Scientist: A phenylalanine sits amid the helices at this site on the target, GTP pyrophosphokinase from Enterococcaceae. The target sequence is MRVICSYSDDIYTLIDSLSHHPDIKILKIKNYLEHPKPSGYRSVHVLIEVPVYFLKETKQMTVEIQFRTIAMDFWASLEHSLRYKNDWKSPELSEKLQTIADNINDLENDMLTIRKAIDRLDD

The starting minibinder is MSDEEIREIVKELIEERKKEYGKSPEARRLYEEALEAADKAKTLDEILDGAKLAVRVTILVSQ

The predicted pose of the binder on its target:
Amino acid sequence: MRVICSYSDDIYTLIDSLSHHPDIKILKIKNYLEHPKPSGYRSVHVLIEVPVYFLKETKQMTVEIQFRTIAMDFWASLEHSLRYKNDWKSPELSEKLQTIADNINDLENDMLTIRKAIDRLDD
Amino acid sequence: MSDEEIREIVKELIEERKKEYGKSPEARRLYEEALEAADKAKTLDEILDGAKLAVRVTILVSQ
């Protein structure tokens, strides 16, 4: 399951909201924003346990939620398409994609800084 | 994988984002610039520059 946000801080706000839901148990958080994969892949994966109500029983189900910004999702789609359609073995292409991922992350952090500055002016 | 195949993948992804986020004439124009950049690209670097431009447009219009 994928959840797409406008800002990276919105990801943490949504995870915090999940943690307060009485029926949801957070089992694991994989924070690829703070620890990106070698390819440059960034997201936050949250493994949760939720009740599912059947007619005769309640069953606990495990669901993985992938939280991404719109830009992280674009990059992931690009990398997936290139990898899936080809037995991708080019170190040069991998390095270029990693550089693009890093540039996107820097731009998103700059935009988040601007958002926070604007919010403080409204105080 | 050839540069032409990469170009078509990049153009396809940009088209998808334009349909999803190109709500204003200005947003559509900016996505069309990214598409043109990828289409006219002569090197892999130039193709990927088109993708970077489309990401920047998407970040801008999602604010």
């Amino acid at each position: 399951m994928r959840v797409i946000c406008s800002y990276s801080d919105d990801i943490y706000t949504l995870i915090d909201s999940l943690s307060h839901h009485p029926d949801i148990k957070i089992l694991k958080i994989k924070n690829y924003l703070e620890h990106p994969k070698p390819s440059g892949y960034r997201s936050v994966h949250v493994l949760i346990e939720v009740p599912v109500y059947f007619l005769k029983e309640t069953k606990q189900m495990t669901v993985e939620i992938q939280f991404r910004t719109i830009a992280m999702d674009f990059w992931a789609s690009l990398e997936h398409s290139l990898r899936y359609k080809n037995d991708w073995k080019s170190p040069e292409l991998s390095e270029k994609l990693q550089t693009i991922a890093d540039n996107i992350n820097d731009l998103e952090n700059d935009m988040l800084t601007i958002r926070k500055a604007i919010d403080r002016l409204d105080d | 994988m050839s540069d032409e195949e990469i170009r078509e993948i990049v153009k396809e992804l940009i088209e998808e984002r334009k349909k999803e986020y190109g709500k204003s004439p200005e947003a559509r124009r900016l996505y069309e610039e990214a598409l043109e950049a990828a289409d006219k690209a002569k090197t892999l670097d130039e193709i990927l520059d088109g993708a970077k431009l489309a990401v920047r447009v998407t970040i801008l219009v999602s604010q």

What meets that ring?

Colleague: The binder's first and third helices both rest against it, at target F74. Every structure and binding verdict here comes from computation, not experiment.

Scientist: The first candidate carries V10F, R17N and R56E. Stronger, weaker or unchanged?

Colleague: Much weaker, by prediction, with no reliable pose. Binder R17 pairs with target D73 and touches F74 and S77, a reach asparagine probably lacks. But V10 grazes target L78 and R56 meets L107, so any substitution could be responsible.

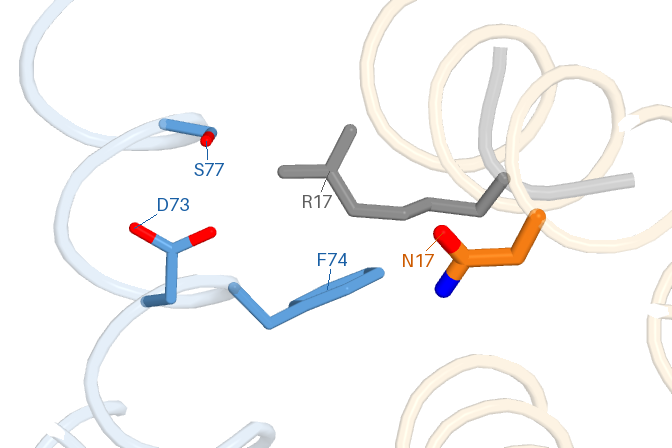
R17N near target D73, F74 and S77, with the old side chain gray, the new orange and the target blue. Dashes in these pictures mark polar contacts in a single prediction; only those that persist from model to model count as bonds in the text.

Scientist: How would you describe the impact of R17A, Y21E and S62V?

Colleague: Negative, most likely. The model cannot place this candidate confidently. Alanine gives up R17's reach, glutamate replaces a ring lying against target I70, and valine removes a hydroxyl near S6. Their effects are inseparable.

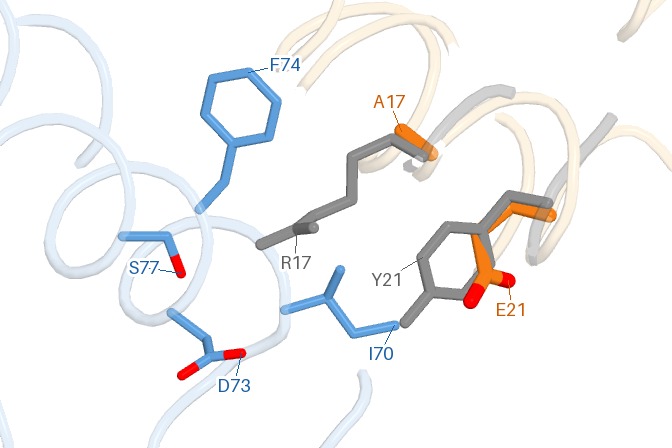
R17A and Y21E with target I70, D73, F74 and S77.

Scientist: True or false: A51F with K52M would outperform the parent.

Colleague: False, it is predicted to underperform. Binder A51 skims target F74 and L78, while K52 lies against I100. Nonpolar replacements seem reasonable there, and without a dependable pose the loss goes unexplained.

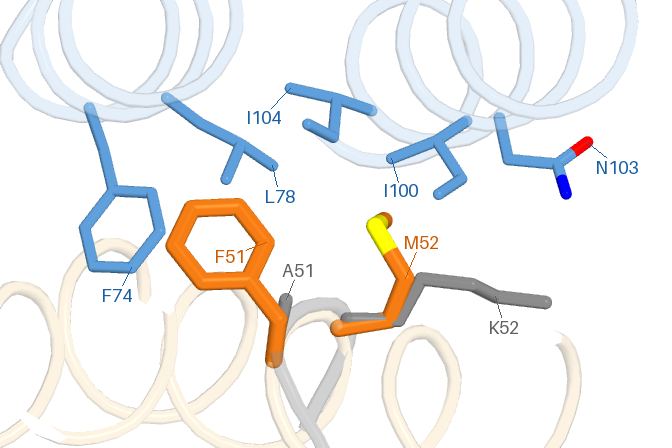
A51F and K52M overlaid on the parent's pose, with target F74, L78, I100, N103 and I104.

Scientist: Where do I14D and V55I fall?

Colleague: Much weaker in the prediction, with placement uncertain. Aspartate puts charge near target F74, while isoleucine enlarges a side chain already nestled among A71, F74 and I104. Either could hurt.

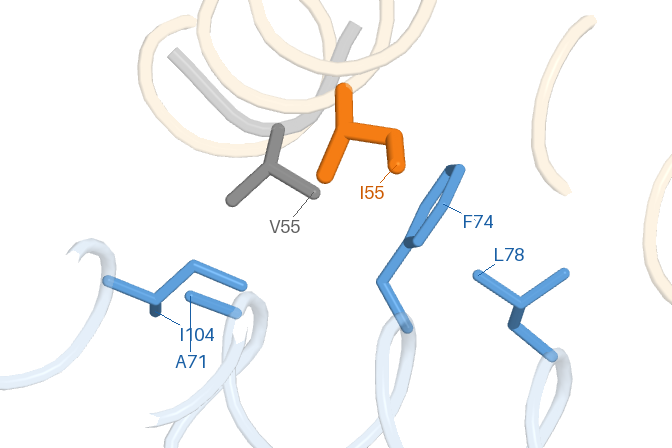
V55I overlaid on the parent's pose, with target A71, F74, L78 and I104.

Scientist: What is the impact of V55W alone?

Colleague: Negative, the model suggests, and no clear pose emerges. I infer that valine's space against target A71, F74 and I104 is too tight for tryptophan.

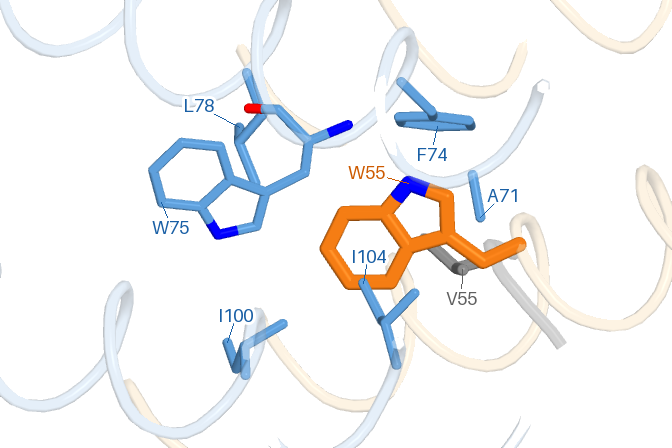
V55W with target A71, F74, W75, L78, I100 and I104.

Scientist: Would R17V, D45W and K52Y beat the parent?

Colleague: No, they are predicted to fall far short, without a trustworthy pose. They remove the salt bridges to target D73 and K96 and put a ring near I100, leaving no single culprit.

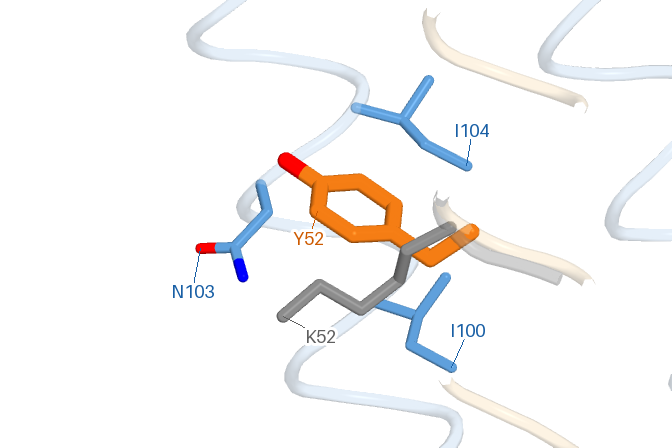
K52Y with target I100, N103 and I104.

Scientist: Sort R17K, K19E and K52M: stronger, weaker or unchanged?

Colleague: Stronger, by prediction, so this becomes the parent. Binder K17 keeps target F74 but loses D73 and S77, so that salt bridge looks dispensable. E19, like the lysine before it, makes no lasting contact. Position 52 shifts from target I100 to N103 and I104, where flexible, nonpolar methionine may fit well. Binder T58, I59 and Q63 lose some packing. No substitution earns the credit alone.

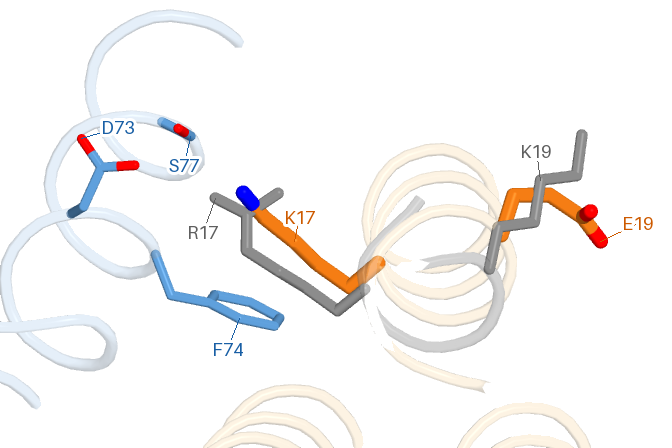
R17K and K19E, with target D73, F74 and S77.

Scientist: How do K17E and L48I affect binding?

Colleague: Very negatively, most likely, and the pose is unresolved. Glutamate replaces the lysine lying on target F74 and may repel D73. Isoleucine branches closer to the backbone, perhaps disturbing leucine's fit against target K96 and I100.

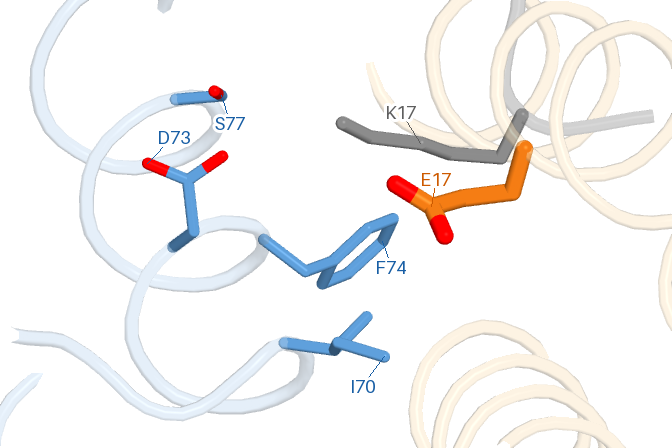
K17E with target I70, D73, F74 and S77.

Scientist: True or false: A51F alone would outperform this parent.

Colleague: True, according to the prediction, and it is carried forward. Where alanine only brushes target F74 and L78, phenylalanine packs against both, plus W75 and I100, apparently filling a hydrophobic hollow, although binder L13 loses F74. The earlier losing candidate also has F51 and M52, but lacks K17 and E19, so context seems to matter.

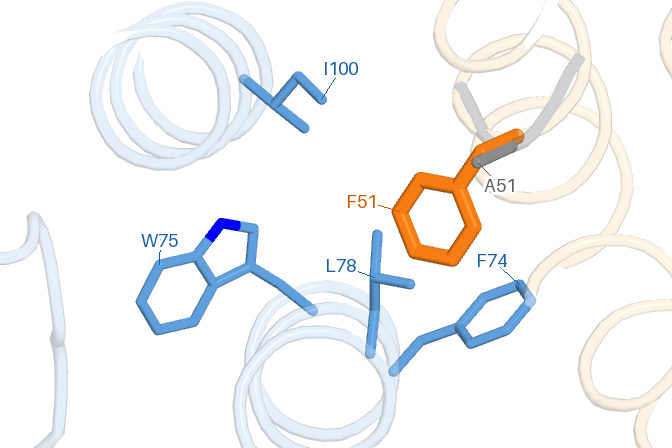
A51F with target F74, W75, L78 and I100.

Scientist: Are M1Q and A54S stronger, weaker or level?

Colleague: Much weaker, as modelled, and the binder sits differently. Binder M1 lies along target L82, K85 and N86, hydrogen bonding to N86 through its backbone, while A54 touches F74. Neither polar replacement holds a contact, and this pair cannot tell us which matters.

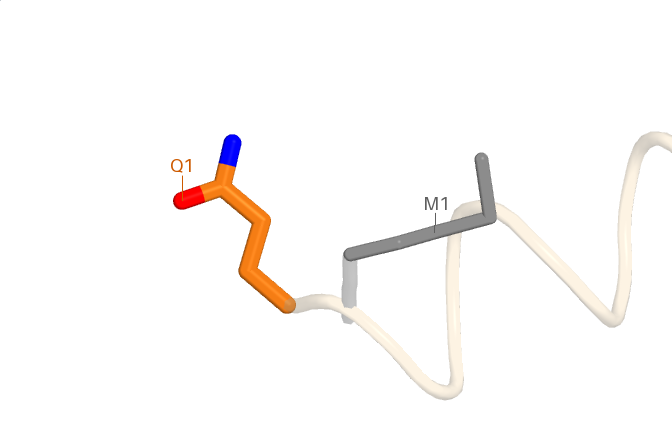
M1Q, with the parent overlaid on the new pose and no target residue close enough to draw.

Scientist: And the impact of I6V with L13D?

Colleague: Strongly negative, most likely. In the parent, I6 meets target L82 and L93, and L13 meets S77 and L78. The candidate relocates, with V6 grazing target L14 and D13 against V3. Charge beside L78 is a plausible cause, though the shorter valine may contribute.

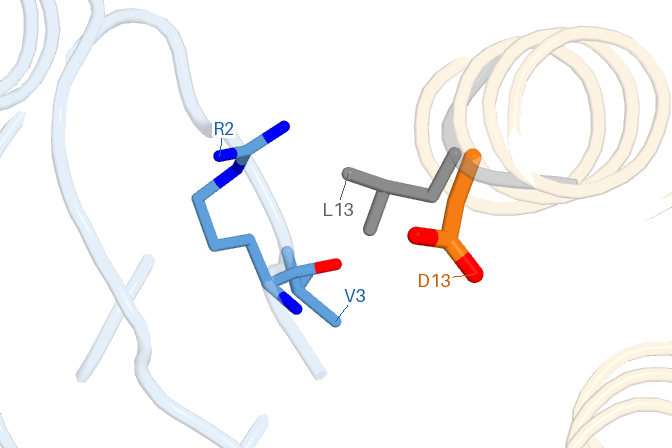
L13D near target R2 and V3, with the parent overlaid on the new pose.

Scientist: Would Y21L outperform the parent?

Colleague: No, it is predicted to underperform. Tyrosine rests on target I70, whereas leucine finds no stable partner and the pose changes. Leucine ordinarily suits an isoleucine neighbor, so the cause is unclear.

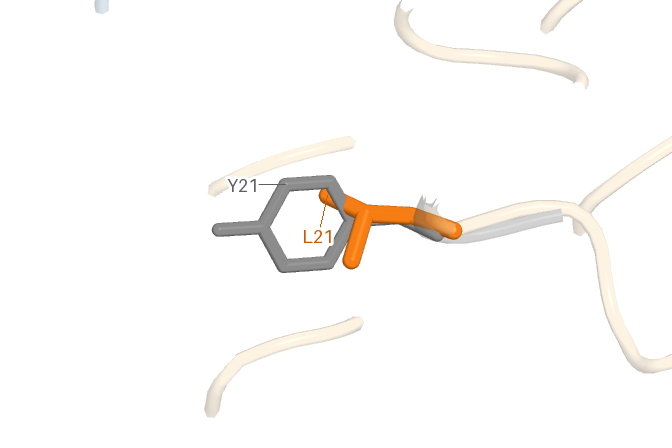
Y21L, with the parent overlaid on the new pose and no target residue within drawing range.

Scientist: Which bin does L13Y belong in?

Colleague: Much weaker, by prediction, with no convincing pose. Leucine fits against target S77 and L78, where tyrosine may be too bulky. Together with the aspartate candidate, this suggests a need for a medium nonpolar side chain.

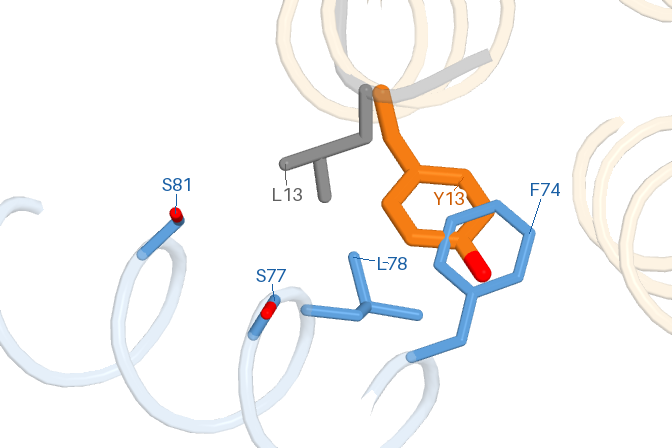
L13Y overlaid on the parent's pose, with target F74, S77, L78 and S81.

Scientist: How would you describe I6L?

Colleague: Negative, most likely. Leucine keeps target L82 but loses L93. Binder L44 picks up L93 and D45 gains packing on K96, evidently without compensating. Isoleucine's shape seems better suited to spanning those target leucines.

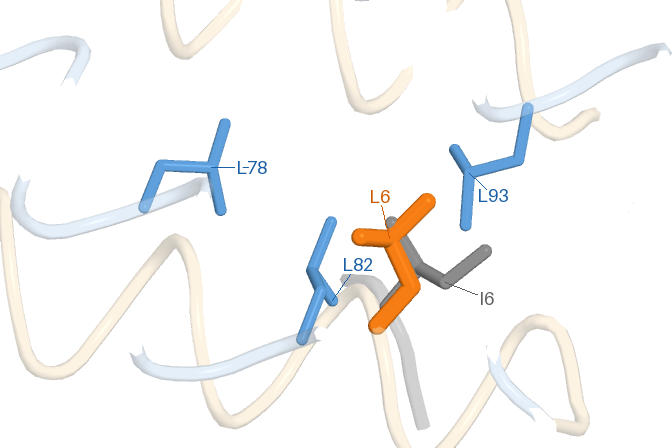
I6L with target L78, L82 and L93.

Scientist: True or false: Y21L with R56A would beat the parent.

Colleague: True, in the prediction, making it the new parent. Leucine now keeps tyrosine's contact with target I70, and binder T58 regains I70 too. Since Y21L alone loses, R56A makes the difference in this pairing. The contacts don't show why, as both arginine and alanine merely graze target L107.

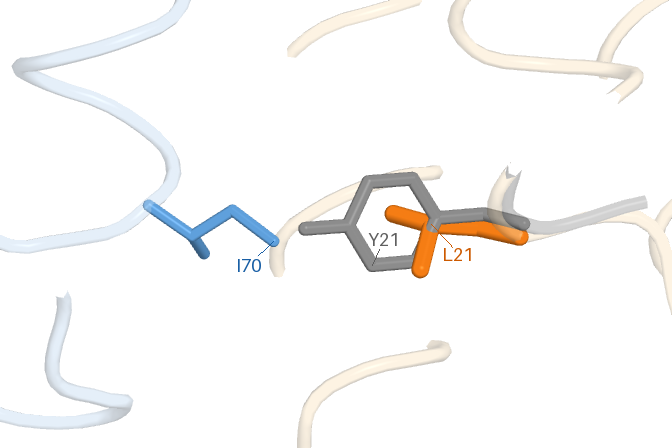
Y21L with target I70.

Scientist: Is A54S alone stronger, weaker or unchanged?

Colleague: About unchanged, as computed, so the parent stays. Serine is small enough to sit against target F74 as alanine does. That points toward M1Q in the earlier paired loss, although the parents differ.

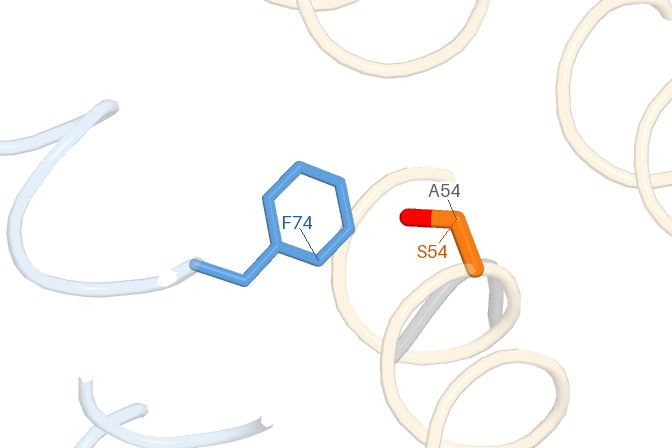
A54S with target F74.

Scientist: Which design is best overall?

Colleague: The one carrying R17K, K19E, Y21L, A51F, K52M and R56A. It is predicted to bind far better than the start, with a confidently modelled interface. Its sequence is MSDEEIREIVKELIEEKKEELGKSPEARRLYEEALEAADKAKTLDEILDGFMLAVAVTILVSQ

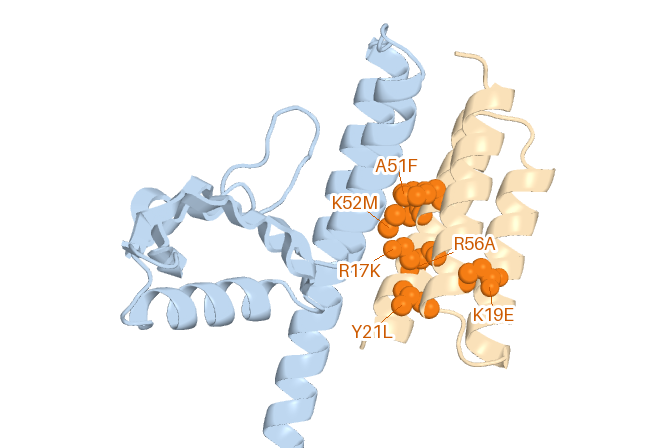
The final complex, with the target pale blue, the binder pale orange and side chains that differ from the start as orange spheres.

Scientist: So what does this target want?

Colleague: The predictions favor a closely fitted, mostly nonpolar face around target F74. Binder position 51 takes an aromatic ring reaching W75, L78 and I100, while 55 suits valine and 54 accepts alanine or serine. Along the first helix, they favor I6 against target L82 and L93, L13 against L78, and probably M1 near N86.

With less certainty, they favor binder K17 over target F74, M52 against I104, and L21 on I70 when paired with A56. The final design also retains binder L48 and I59 for packing, and D45's salt bridge to target K96.

They argue against large rings at binder positions 13 and 55, and against even the leucine isomer at 6. Acidic side chains at 13, 14 and 17 look risky, though each appears only alongside another substitution.